Interviewer: The target is a DUF732 domain-containing protein from Acidimicrobiales, possibly just one domain of it: MTFRSLVLATVLVGGVLAGCGGDDRPSDAAWSVIWDGERGLVPTEAELTAGGRDLCDELVGLYRERFDDLMPTPSEGLDDAVDAWTEQAEQIAFECPTDPEILAAEYEALRRLEAEIDAGLAAG

The starting nanobody, numbered sequentially like the target, is: QVQLQESGGGLVQAGGSLRLSCAASGRILIIFLMGWYRQAPGKERELVATIFSGGIKVYADSVRGRFTIARDNAKNTVYLQMNSLNPEDTAVYYCNAVAPDAETGTFGRYWGQGTQVTVSS

Predicted complex (target, then binder):
Amino acid sequence: MTFRSLVLATVLVGGVLAGCGGDDRPSDAAWSVIWDGERGLVPTEAELTAGGRDLCDELVGLYRERFDDLMPTPSEGLDDAVDAWTEQAEQIAFECPTDPEILAAEYEALRRLEAEIDAGLAAG
Amino acid sequence: QVQLQESGGGLVQAGGSLRLSCAASGRILIIFLMGWYRQAPGKERELVATIFSGGIKVYADSVRGRFTIARDNAKNTVYLQMNSLNPEDTAVYYCNAVAPDAETGTFGRYWGQGTQVTVSS
């Protein structure tokens, strides 16, 4: 089963780098590298359609393993958008819609959130 | 930076076969997926087949049963075996891969230059 939920909460951080709290937000530049990487894990709409439930099931596990790296964001202003983006990507994989109009709408919502995040980074 | 090089395209008669190859080079730690898209004149680029690191293979409906994707992880190479080709398969075939940069962990989707496949009737 997944033990991933405890990886970041384990007290294995040598010397307790920071209290795992809000004081250790990454810079925009450092976080942008993580953001570009993690969003690249979302397959294209065509790939998801062709992969069906088998691909969707693998993505659920992959996203739970990788998307924890997106928090904390550089600022409180980005937290909600990144949370929403993560939830949208996970929902697409979990629901695994087969109706192409539904899937297209879900991807449009995902892309809107990406644009919001990208705009928030540019403003910072 | 990952670079992709396609080979194996060409001219073939309807009903024939071709095998495309795509080799990835550069600073490659792992490859999350590799696959093929194609673009016929006047049409948008469309998925052909993708193989994911977990071994899942996906195919567009138009090629299912005729095309087979396979990966050689030791060579970072993906192959597309194309059987029972018909003129509708005529297109430029583009390899693509999603892989992280070994230094930064940043994922990116990389594309090859494309290889022409022409199926004559």

Designer: Every structure and binding effect here is a prediction from modelled interfaces, not a measurement.

Interviewer: Can I order Arg109Gln without worrying about losing binding?

Designer: No, predicted binding drops. The change removes a positive charge from the nanobody's CDR3 loop. Neither the starting design nor the mutant settles into a reliable pose on the target, so no contact explains the loss. The starting design remains the parent, the best so far, on which the next mutant is built.

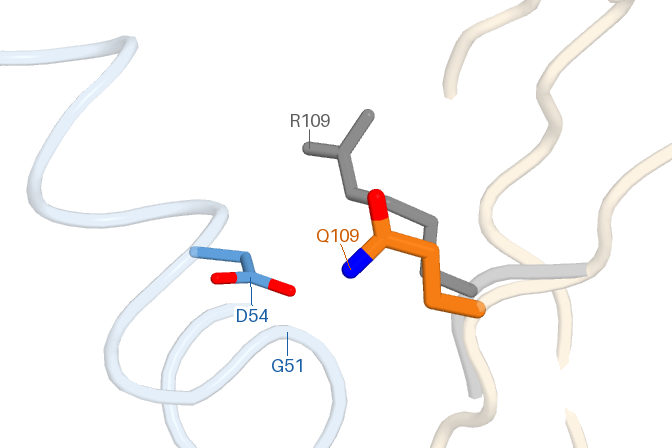
Arg109Gln near target Gly51 and Asp54, with the parent overlaid on the mutant's pose; in close-ups the old side chain is gray, the new one orange and target residues blue. These views use one predicted model apiece and draw its polar contacts as dashes; the discussion ignores those that don't recur across predictions.

Interviewer: Sort Ile56Lys for me: stronger binder, weaker binder, or no change?

Designer: A weaker binder, by prediction. This CDR2 position goes from a branched hydrophobic side chain to a long, positively charged one. The pose is uncertain with either, so I can't give a structural reason. Ile56 stays.

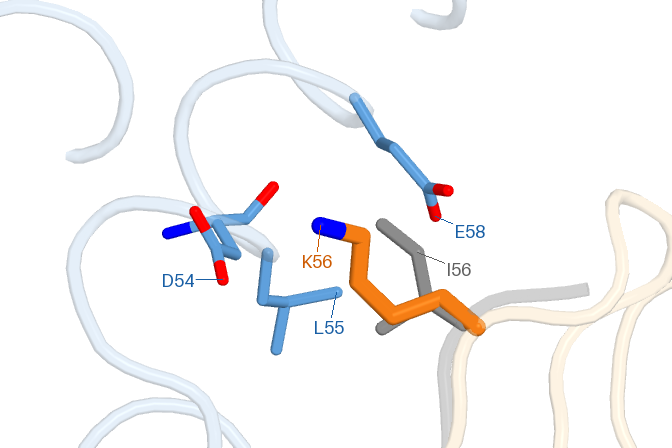
Ile56Lys near target Asp54, Leu55 and Glu58, with the parent overlaid on the mutant's pose.

Interviewer: What does Thr50Ser/Arg109Gly do to the interaction with the target?

Designer: It loosens the modelled interaction. Position 50 in CDR2 keeps its hydroxyl but loses a methyl group, while position 109 loses its side chain altogether. With simultaneous changes and no dependable pose, I can't divide the blame. Neither is kept.

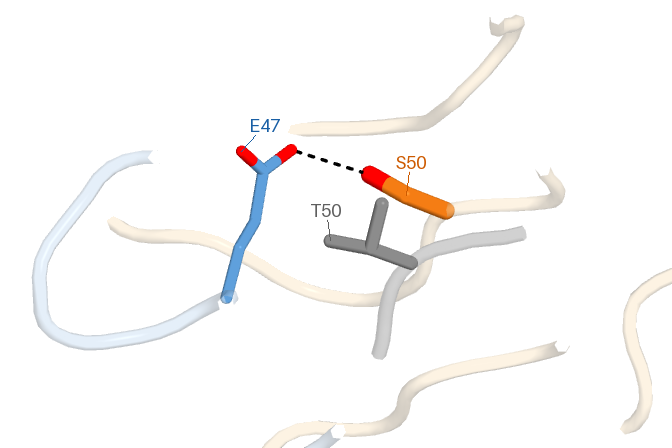
The Thr50Ser change with target Glu47.

Interviewer: Is Arg109Leu safe to order?

Designer: No, binding is expected to fall. Leucine offers hydrophobic bulk in place of the charge, but the nanobody's placement is still unresolved, leaving no contacts to compare. The parent stands.

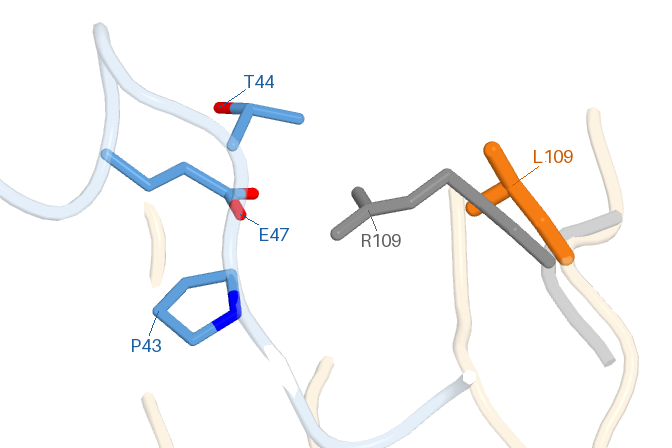
Arg109Leu with target Pro43, Thr44 and Glu47.

Interviewer: Which bin does Arg109Ser go in?

Designer: The weaker one, as computed, and again without a trustworthy pose. Small, polar and hydrophobic replacements have all fared worse, which suggests that something about arginine itself matters, perhaps its charge. It stays.

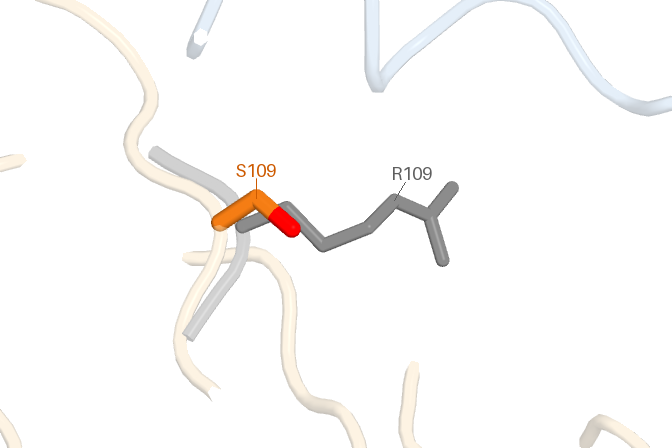
Arg109Ser, with the parent overlaid on the mutant's pose and no target residue near enough to draw.

Interviewer: Tell me what Ile56Thr does to the interaction.

Designer: It tightens the predicted interaction, and a well-defined pose appears. Thr56 in CDR2 rests against Asp54 and Leu55 on a target helix, and hydrogen bonds to target Glu58 through both its backbone and its side chain.

Threonine is branched like isoleucine but carries a hydroxyl, so it can plausibly pack while also donating a hydrogen bond to the carboxylate. Lysine could have complemented those acidic residues yet did worse, so I infer that a compact shape matters as well as polarity. This mutant becomes the parent.

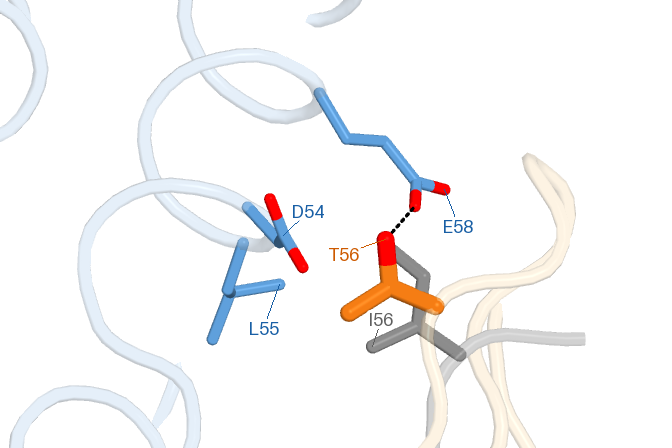
Ile56Thr with target Asp54, Leu55 and Glu58.

Interviewer: Can I order Phe52Ile/Arg109Phe and expect binding to hold?

Designer: No, predicted binding falls sharply. In the parent, Phe52 in CDR2 lies against target Pro43, Glu47 and Leu55, and Arg109 forms a salt bridge with that same Glu47. The mutant has no convincing pose. Isoleucine lacks the ring's broad face, and phenylalanine can't pair with an acid, so either change could be responsible. Both are discarded.

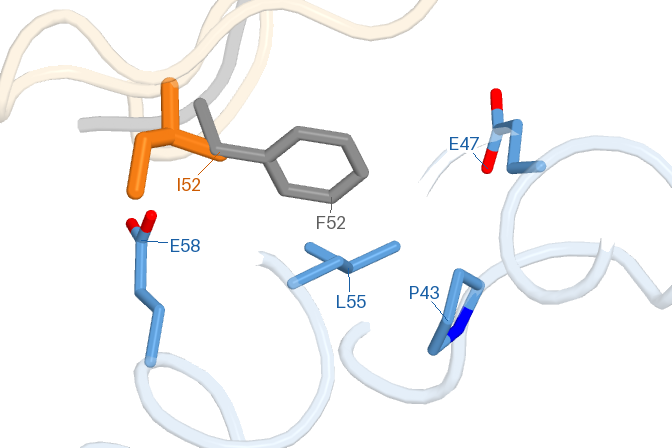
The Phe52Ile change with target Pro43, Glu47, Leu55 and Glu58, with the mutant overlaid on the parent's pose.

Interviewer: Sort Arg109Gln on this parent: stronger, weaker, or unchanged?

Designer: Much weaker, the prediction says. The parent's salt bridge to target Glu47 is no longer possible, and the pose becomes uncertain. Glutamine can hydrogen bond, but it is shorter and neutral, so arginine's reach and charge probably count here. Arg109 is retained.

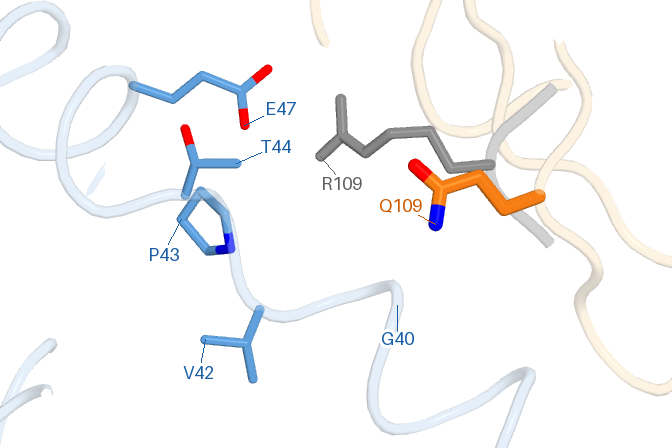
Arg109Gln with target Gly40, Val42, Pro43, Thr44 and Glu47.

Interviewer: How does Phe107Trp affect the interaction?

Designer: It loosens it in the model. Phe107 in CDR3 sits against target Gly37, Leu41 and Arg66, and its backbone hydrogen bonds to the backbone of Gly37. With tryptophan, the nanobody can't be placed reliably. The larger ring may be hard to accommodate in this particular parent, though that is only an inference. The parent keeps Phe107.

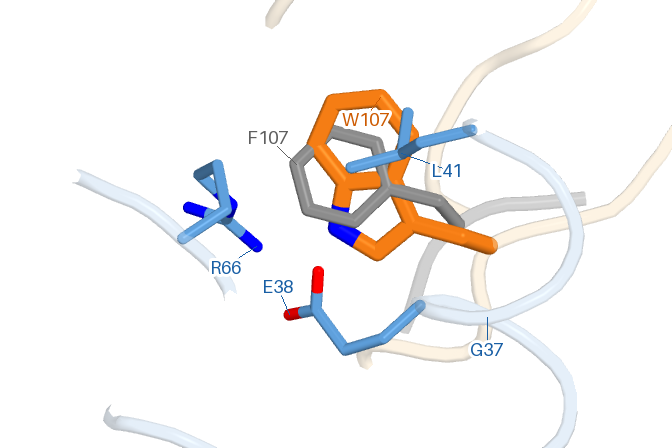
Phe107Trp with target Gly37, Glu38, Leu41 and Arg66.

Interviewer: Could I order Leu33Ser without losing binding?

Designer: Yes, binding is predicted to improve. Leu33 in CDR1 only grazes target Glu47, and Ser33 makes no lasting contact with the target, so no new bond at this position accounts for the gain. Removing hydrophobic bulk beside a carboxylate might leave it more room for polar partners. Ser33 joins Thr56 in the parent.

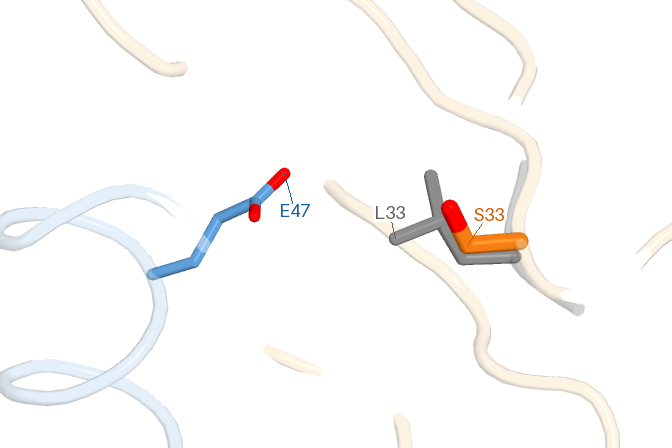
Leu33Ser with target Glu47.

Interviewer: Where would you sort Phe32Leu?

Designer: Among the predicted weaker binders. Phe32 in CDR1 nestles against target Leu41 and Leu62, and Leu32 reaches the same residues, so the contacts alone don't explain the difference. My inference is that the larger, flat ring covers this hydrophobic patch more fully. Phe32 stays.

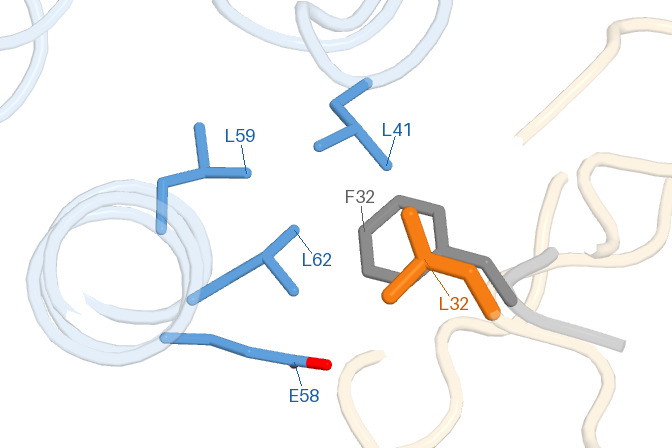
Phe32Leu with target Leu41, Glu58, Leu59 and Leu62.

Interviewer: Say what Ile30Ser/Phe107Trp does to the interaction.

Designer: It tightens the computed interaction. Position 30 in CDR1 has no persistent target contact as either isoleucine or serine. Trp107 still lies against target Gly37 and Leu41, but gives up the contact Phe107 had with Arg66. Elsewhere, the backbone of nanobody Ser53 gains a hydrogen bond to target Glu58, which hints at a small shift in how the nanobody sits.

Interviewer: Tryptophan did worse earlier. Does the credit go to Ser30?

Designer: We can't tell. That earlier mutant also lacked Ser33, and Ile30Ser isn't tested alone. Tryptophan's effect may depend on the rest of the nanobody. Both changes pass into the parent together.

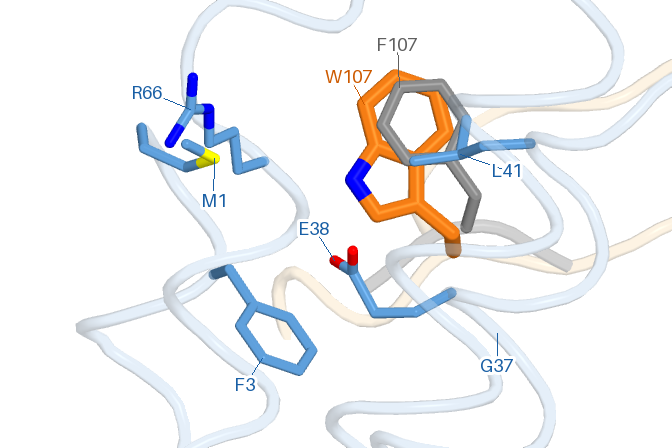
The Phe107Trp change with target Met1, Phe3, Gly37, Glu38, Leu41 and Arg66.

Interviewer: With those in place, can I order Arg109Gln without worry?

Designer: No, expect a large drop in binding. In this parent, Arg109 only brushes target Gly40, Val42, Thr44 and Glu47, with no salt bridge, yet glutamine leaves the pose unresolved. Such light contacts don't account for so large an effect. Longer-range attraction to this acidic target, or support for the shape of CDR3, might. Arg109 remains.

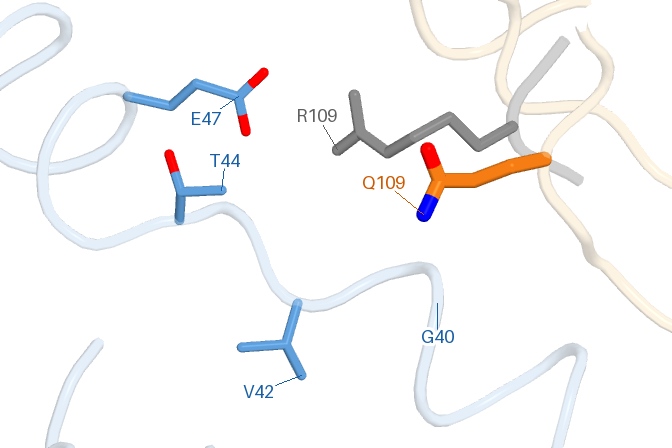
Arg109Gln with target Gly40, Val42, Thr44 and Glu47.

Interviewer: Stronger, weaker, or no change for Pro100Leu?

Designer: A much stronger binder, by prediction. Neither proline nor leucine at this CDR3 position touches the target consistently, so the contacts offer no explanation. Proline restricts the backbone, and replacing it may let the loop present its other residues better. Leu100 is carried forward.

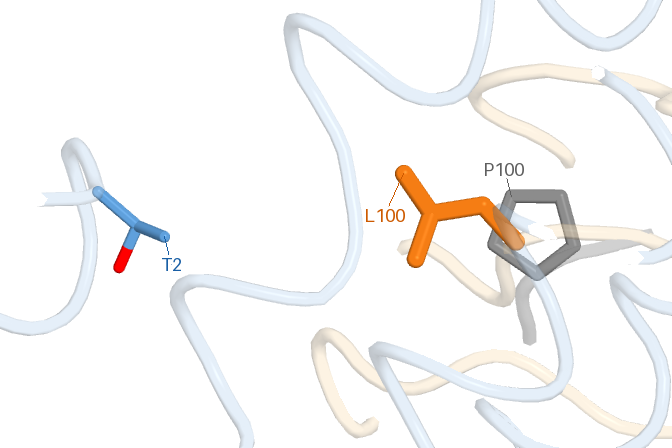
Pro100Leu with target Thr2.

Interviewer: What happens to the interaction with Phe52Arg/Val98Thr?

Designer: It loosens greatly in the model. The parent's Phe52 presses against target Pro43, Glu47 and Leu55, while Val98 in CDR3 lightly touches target Gly40 and Leu41. The mutant loses its well-defined pose. Arginine might seem a match for Glu47, but it also brings a charge to the proline and leucine, and threonine adds a hydroxyl beside Leu41. Either could hurt, and neither is kept.

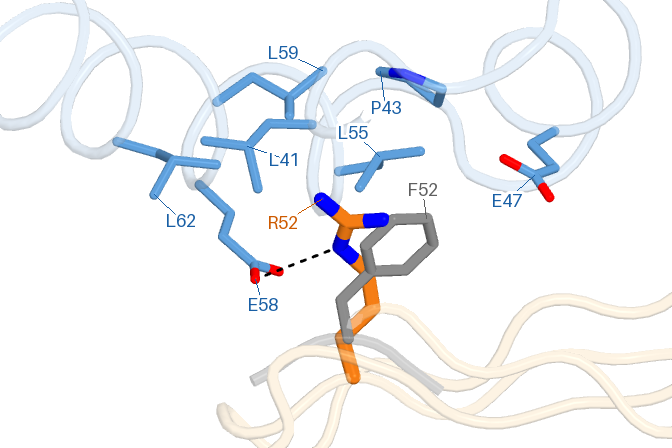
The Phe52Arg change with target Leu41, Pro43, Glu47, Leu55, Glu58, Leu59 and Leu62.

Interviewer: Which design is best overall?

Designer: The one carrying Ile30Ser/Leu33Ser/Ile56Thr/Pro100Leu/Phe107Trp. It is predicted to bind far better than the start, with a confidently modelled interface. Its sequence is: QVQLQESGGGLVQAGGSLRLSCAASGRILSIFSMGWYRQAPGKERELVATIFSGGTKVYADSVRGRFTIARDNAKNTVYLQMNSLNPEDTAVYYCNAVALDAETGTWGRYWGQGTQVTVSS

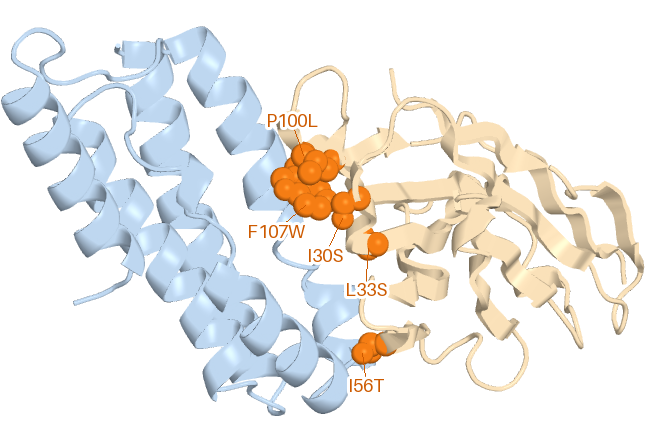
The whole final complex, with the target pale blue, the nanobody pale orange and the side chains that differ from the start as orange spheres.

Interviewer: So what does this target want from a binder?

Designer: The predictions favor hydrogen bond donors at its glutamates and aromatic rings on its hydrophobic patches. Target Glu58 takes hydrogen bonds from the nanobody's backbone at Ser53, Gly54 and Thr56, and from the Thr56 hydroxyl. Target Glu47 takes them from Thr50 and framework Tyr37, with the nanobody's Leu47 and Val58 packed alongside.

Among the rings, Phe32 covers target Leu41, Leu59 and Leu62, and Phe52 covers target Pro43, Glu47 and Leu55. Trp107 lies on target Gly37 and Leu41, while its neighbor Thr106 meets target Val33. Away from steady contact, the predictions prefer serine to leucine at position 33 and leucine to proline at 100. Ser30 and Trp107 are supported only as a pair.

They argue against isoleucine or lysine at 56 and leucine at 32, and for caution at Phe52, although it was only ever replaced alongside another change. They also favor keeping Arg109: it has no steady contact in the final model, yet every mutant that replaces it is predicted to bind worse.